# Editing a minibinder against an M91 family zinc metallopeptidase

The target is an M91 family zinc metallopeptidase from Gammaproteobacteria.

Target sequence: MTIQVIGVNGLSDLQAALYFDSAKTYLSQSNLAAFLISQLEAIPEVLTIKVEVSPNNSCNDNWASSQGTAGTITWNIASRLQVTENPVSRPTAYPFSHMLSTLRPQRRDELSPALILMHEMGHACQAMSGANQDEMLNENRNQDGTLNILAIENINVQAIENTVAMELSEAGCREGIRWDYLDAKALQSR

Starting binder sequence: LKGFLPRFVEENKEKLEKMTPLEGLFFVFVGVDEVLKEDPTPEALLKGIEATREAVKYFQEEEKKQ

All structures and binding outcomes here are computed, and none has been measured.

## The central helical contacts and the Trp179 loop

The binder's Phe29 rests against target Ala159 and Ile160. Is there any binding benefit from Phe29Tyr?

Prediction: None. It's a liability. Tyrosine keeps target Ala159 but trades Ile160 for Ile155, and binder Leu25 and Asp33 lose contacts. The added hydroxyl may be too polar or bulky for this nonpolar patch.

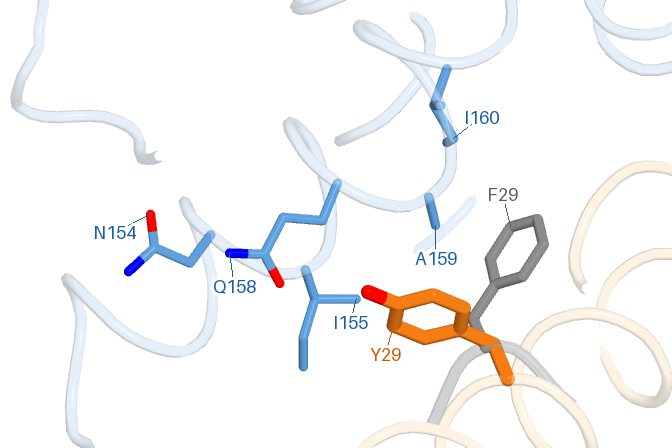
Phe29Tyr, with the old side chain gray, the new one orange, and target residues including Ile155, Ala159 and Ile160 blue. The close-ups each come from a single predicted structure, whose polar contacts are dashed; the description keeps to bonds found in a majority of the models.

Binder Leu45 touches target Trp179, while Arg53 lies against target Thr163 and forms salt bridges with Glu167 and Glu170. Is Leu45Ala+Arg53Asn deleterious to binding?

Prediction: Yes, severely. The binder can no longer be placed reliably on the target. Losing the positive charge beside the glutamates is a plausible cause, although the edits are not separated here.

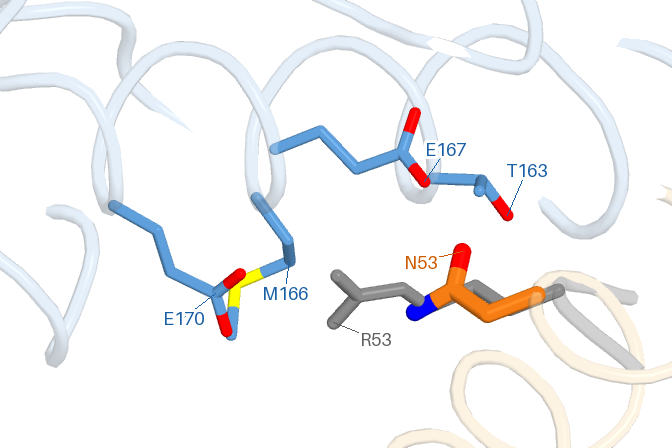
Arg53Asn near target Thr163, Glu167 and Glu170.

Binder Phe27 grazes target Asn132, and Val56 sits against target Leu32 and Phe35. Does Phe27Ile+Val56Pro favour binding or disfavour it?

Prediction: Disfavours it. Ile27 has no stable partner. Pro56 keeps valine's contacts, but binder Gln60 loses its hydrogen bond to target Asn31 and Arg53 leaves target Thr163. Proline, lacking a backbone NH, may distort the binder's third helix.

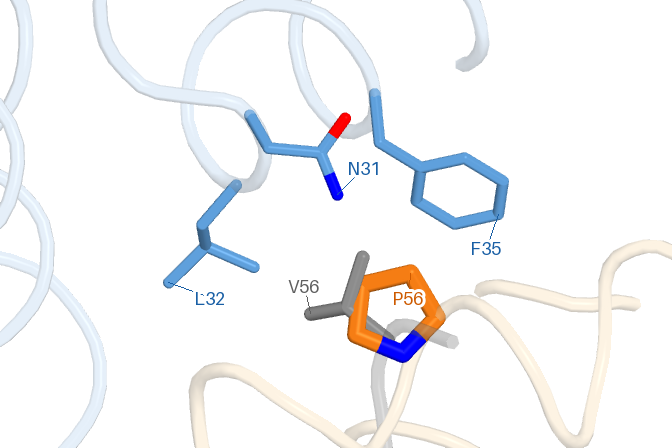
Val56Pro near target Asn31, Leu32 and Phe35.

Binder Glu34 lies near the similarly charged target Glu139, and Thr52 touches target Thr163. Does Glu34Met+Thr52Val make this a weaker binder?

Prediction: No, a stronger one, and this design becomes the parent sequence. Met34 only brushes Glu139, while Val52 meets target Leu32 and Ala159 as well as Thr163. Relief of charge repulsion, better nonpolar packing from swapping a hydroxyl for a methyl, or both could explain the gain.

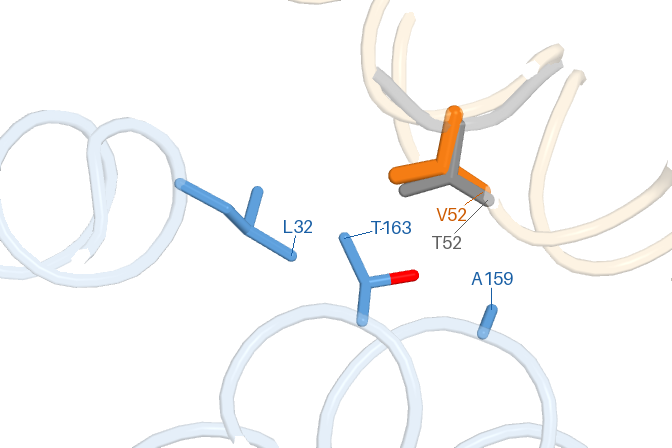
Thr52Val among target Leu32, Ala159 and Thr163.

Pro40, in a binder loop, skims target Trp179, and Val56 contacts target Leu32 and Phe35. Is the effect of Pro40Phe+Val56Trp on affinity positive, negative, or null?

Prediction: Strongly negative. Phe40 settles against Trp179 and Trp56 keeps valine's partners, but binder Pro21 loses target Phe35 and Gln39. Tryptophan may wedge the helices apart, or removing proline may loosen the loop.

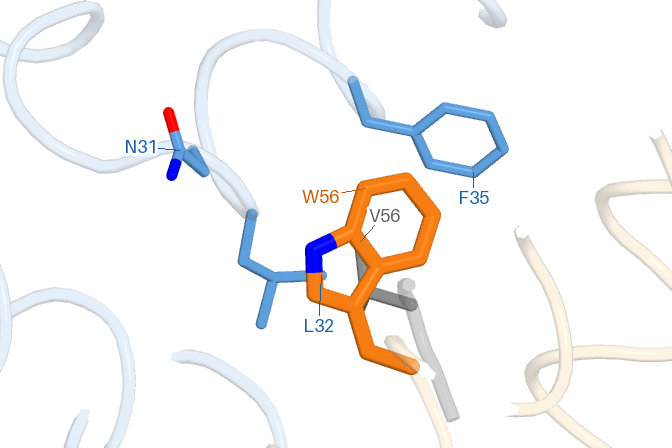
Val56Trp beside target Asn31, Leu32 and Phe35.

Binder Phe29 contacts target Ala159 and Ile160, and Leu45 now touches target Ile177 and Trp179. Is there any binding benefit from Phe29Pro+Leu45Arg?

Prediction: None. It's a major liability. Arg45 gains a salt bridge to target Asp180 and a hydrogen bond to the Trp179 backbone, but Pro29 retains only Ala159. A proline within the binder's second helix may cost more than these polar contacts repay.

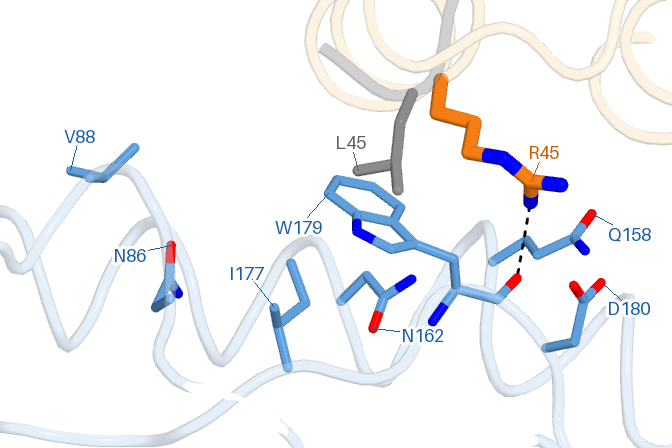
Leu45Arg near target Ile177, Trp179 and Asp180.

Is Phe29Ile, which replaces the binder's ring against target Ala159 and Ile160, deleterious to binding?

Prediction: No; it is advantageous, and it joins the parent sequence. Ile29 holds both partners, while binder Leu45 exchanges target Ile177 for Pro87 and Gln158. A smaller hydrophobic side chain probably fits here better than a ring, without proline's backbone strain.

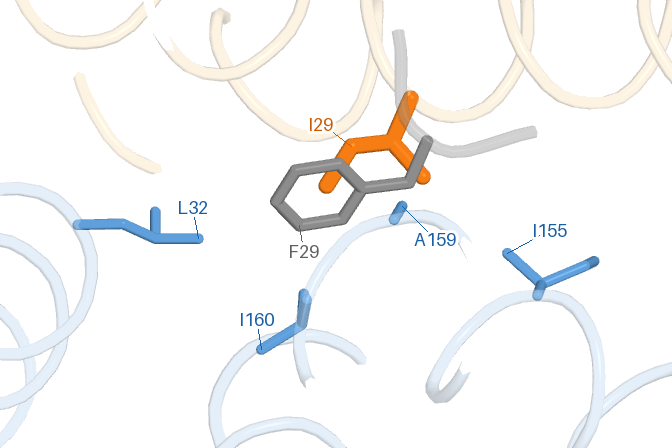
Phe29Ile beside target Ala159 and Ile160.

## Along the binder's third helix

Binder Thr41, in the preceding loop, brushes target Trp179, and Gln60 hydrogen-bonds to target Asn31. Does Thr41Gln+Gln60Glu favour binding or disfavour it?

Prediction: Neither, it seems, so the parent sequence stays. Gln41 finds no lasting contact, while Glu60 keeps the hydrogen bond and touches target Phe35. Glutamate and glutamine can both accept that bond, which may explain the tolerance.

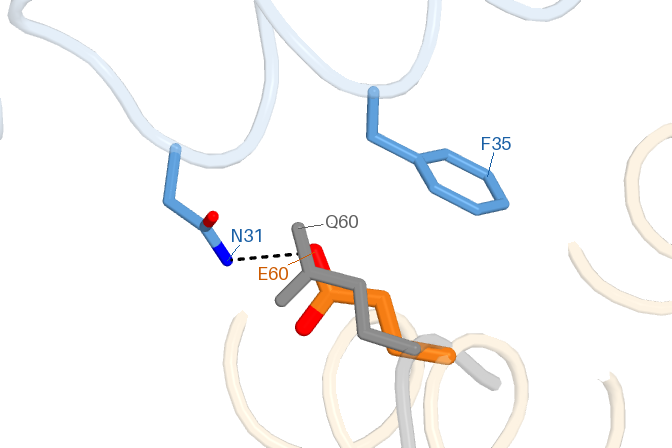
Gln60Glu with target Asn31 and Phe35.

Binder Pro21 touches target Phe35, and Ile49 nestles among target Asn162, Thr163 and Met166. Does Pro21Val+Ile49Ser make this a weaker binder?

Prediction: Yes, weaker. Val21 keeps Phe35, while Ser49 hydrogen-bonds to Thr163 but loses Asn162. The new bond probably cannot replace isoleucine's nonpolar bulk, though Pro21Val may contribute too.

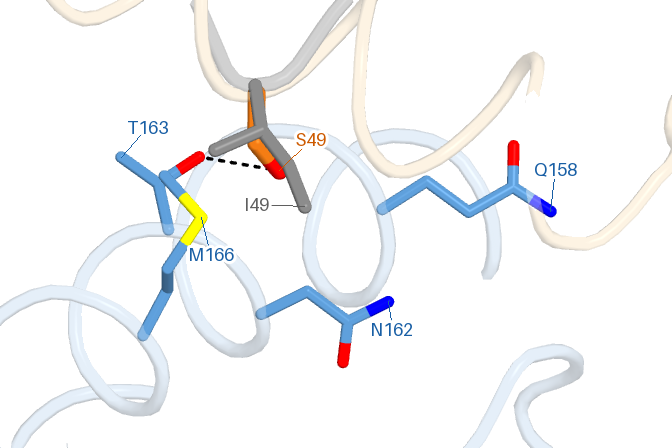
Ile49Ser near target Asn162, Thr163 and Met166.

Binder Leu45 lies against target Pro87, Gln158 and Trp179. Is the effect of Leu45Ser on affinity positive, negative, or null?

Prediction: About null, and the edit is not kept. Ser45 retains only Trp179, which binder Leu46 now also touches. Leucine seems dispensable here, hinting that Arg53Asn was the costlier edit in Leu45Ala+Arg53Asn.

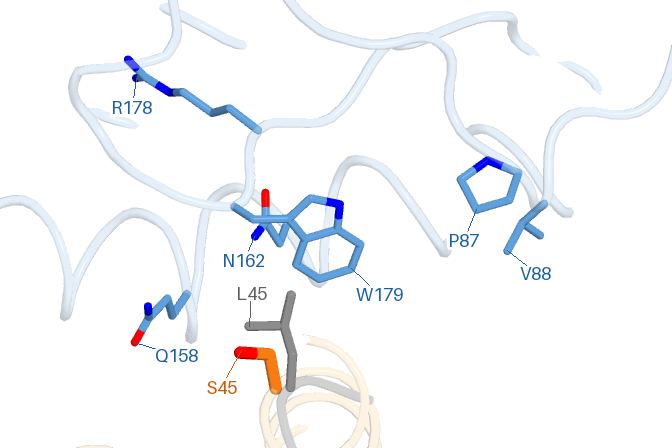
Leu45Ser near target Pro87, Gln158 and Trp179.

## Along the binder's second helix

Binder Phe26 is surrounded by target Cys125, Gln126, Ser129, Asn132 and Ile160. Is there any binding benefit from Phe26Tyr?

Prediction: No benefit, no harm, and the parent sequence stands. Tyr26 hydrogen-bonds to the backbone of target Gly122 and reaches Met136, but both it and binder Ile29 lose Ile160. The gains and losses may cancel.

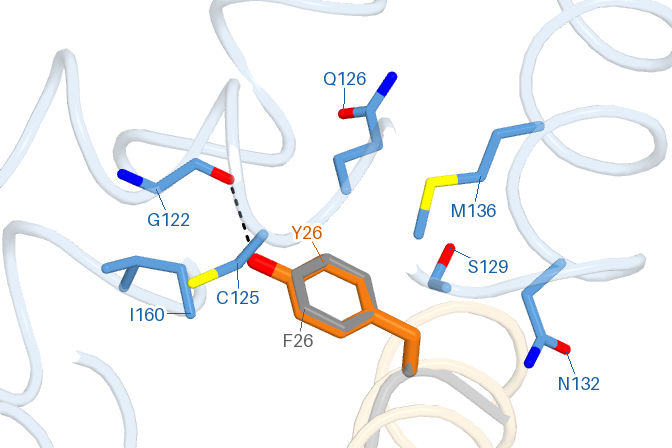
Phe26Tyr among target Gly122, Cys125, Met136 and Ile160.

Binder Leu22 rests on target Gln39, Cys125 and Met128. Is Leu22Tyr deleterious to binding?

Prediction: Yes, deleterious. Tyr22 keeps those partners and adds a hydrogen bond to the Cys125 backbone. However, binder Pro21 loses target Phe35 and binder Val30 loses target Met136, suggesting that the larger ring shifts the helix.

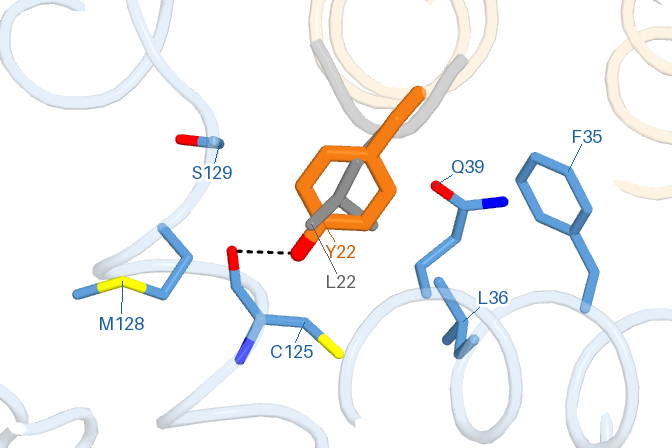
Leu22Tyr beside target Gln39, Cys125 and Met128.

Binder Ile29 meets target Ala159 and Ile160, while Val52 meets target Leu32, Ala159 and Thr163. Does Ile29Tyr+Val52Ile favour binding or disfavour it?

Prediction: Disfavours it heavily. Tyr29 loses Ile160, Ile52 loses Leu32, and binder Lys37 drops its hydrogen bond to target Asn140. Enlarging both side chains probably crowds the space around Ala159, consistent with the earlier Phe29Tyr result.

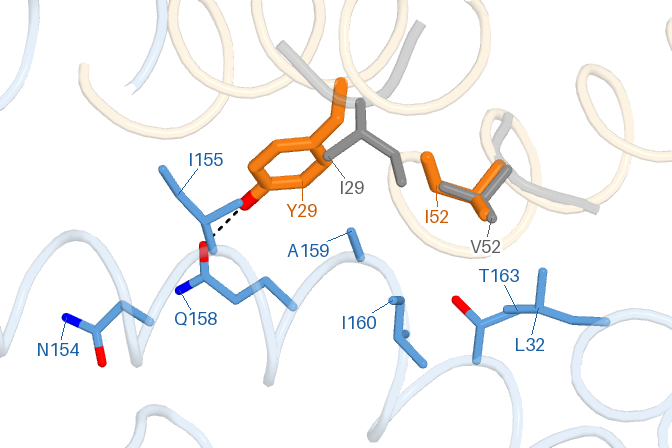
Ile29Tyr+Val52Ile around target Leu32, Ala159, Ile160 and Thr163.

Binder Leu25 leans on target Phe35. Does Leu25Phe make this a weaker binder?

Prediction: Yes, weaker. The ring additionally reaches target Leu32 and Leu36, but binder Ile29 loses target Ala159 and Ile160. The extra bulk seems to gain local contacts at a neighbour's expense.

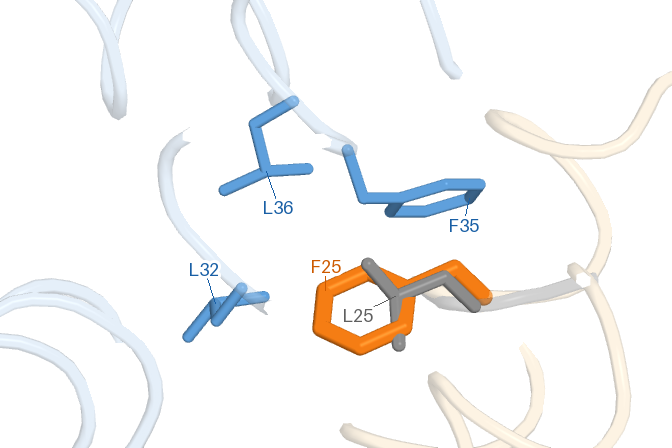
Leu25Phe with target Leu32, Phe35 and Leu36.

Binder Asp33 touches target Ile155. Is the effect of Asp33Tyr on affinity positive, negative, or null?

Prediction: Negative. Tyr33 spreads across target Ala151, Asn154, Ile155 and Gln158, yet binder Glu23 and Phe26 lose target Asn132, and Pro21 loses target Phe35. Accommodating the ring may tilt the far end of the helix away.

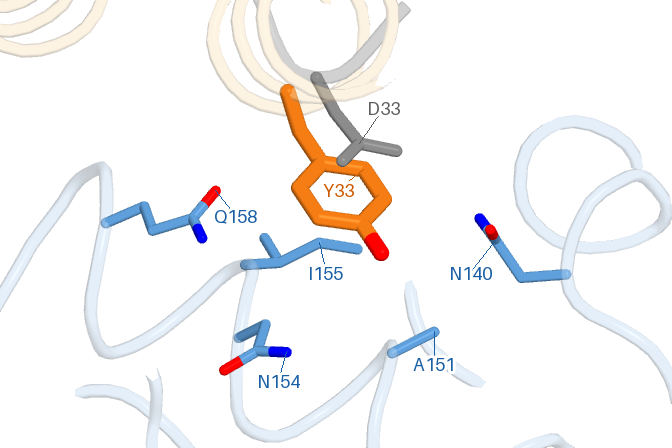
Asp33Tyr near target Ala151, Asn154, Ile155 and Gln158.

The binder's own Leu36 sits against target Gln158. Is there any binding benefit from Leu36Ile?

Prediction: Neither benefit nor harm, and the edit is not carried forward. Ile36 only grazes Gln158, so close packing there seems to matter little.

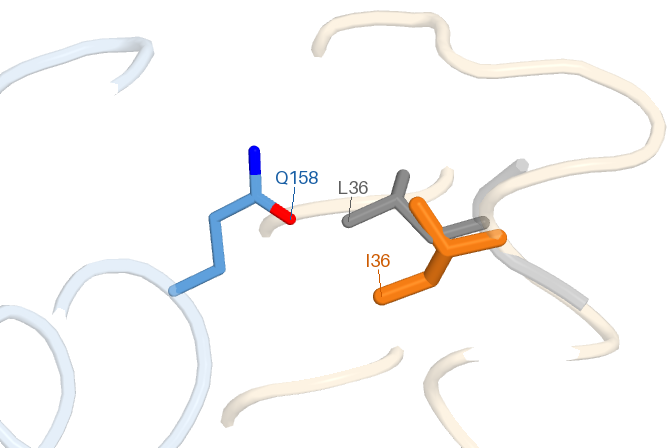
Binder edit Leu36Ile beside target Gln158.

## The whole interface

The best design carries Phe29Ile+Glu34Met+Thr52Val. It is predicted to bind far better than the starting binder, with a confidently modelled interface.

Final binder sequence: LKGFLPRFVEENKEKLEKMTPLEGLFFVIVGVDMVLKEDPTPEALLKGIEAVREAVKYFQEEEKKQ

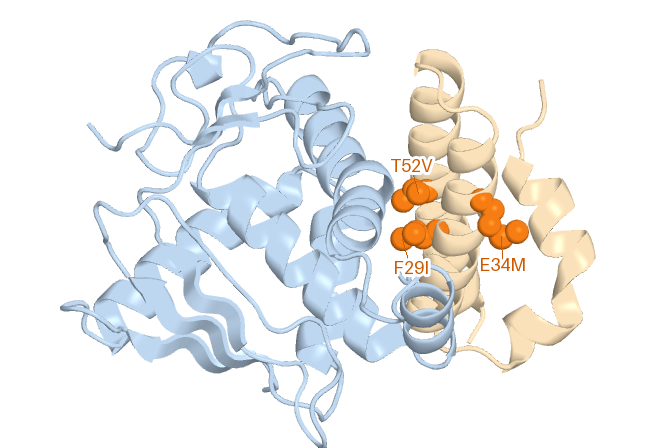
The final complex, with the target pale blue, the binder pale orange, and side chains that differ from the start as orange spheres.

What does this target want from a binder? The predictions favour compact hydrophobic side chains at the centre: binder Ile29 and Val52 around target Ala159, with Ile49 against target Thr163 and Met166. Binder Leu25 and Val56 cover target Phe35, while Leu22 and an aromatic residue at 26 cover target Cys125.

They also favour keeping binder Arg53 opposite target Glu167 and Glu170, and an uncharged residue at 34 near target Glu139, although the evidence for 34, 49, 52, 53 and 56 comes from paired edits. Binder positions 36, 45 and 60 appear more forgiving.

The edits to avoid are new prolines within the helices and larger aromatic side chains at binder positions 22, 25, 29, 33 and probably 56. In these models, an added contact or hydrogen bond does not pay when it displaces packing elsewhere.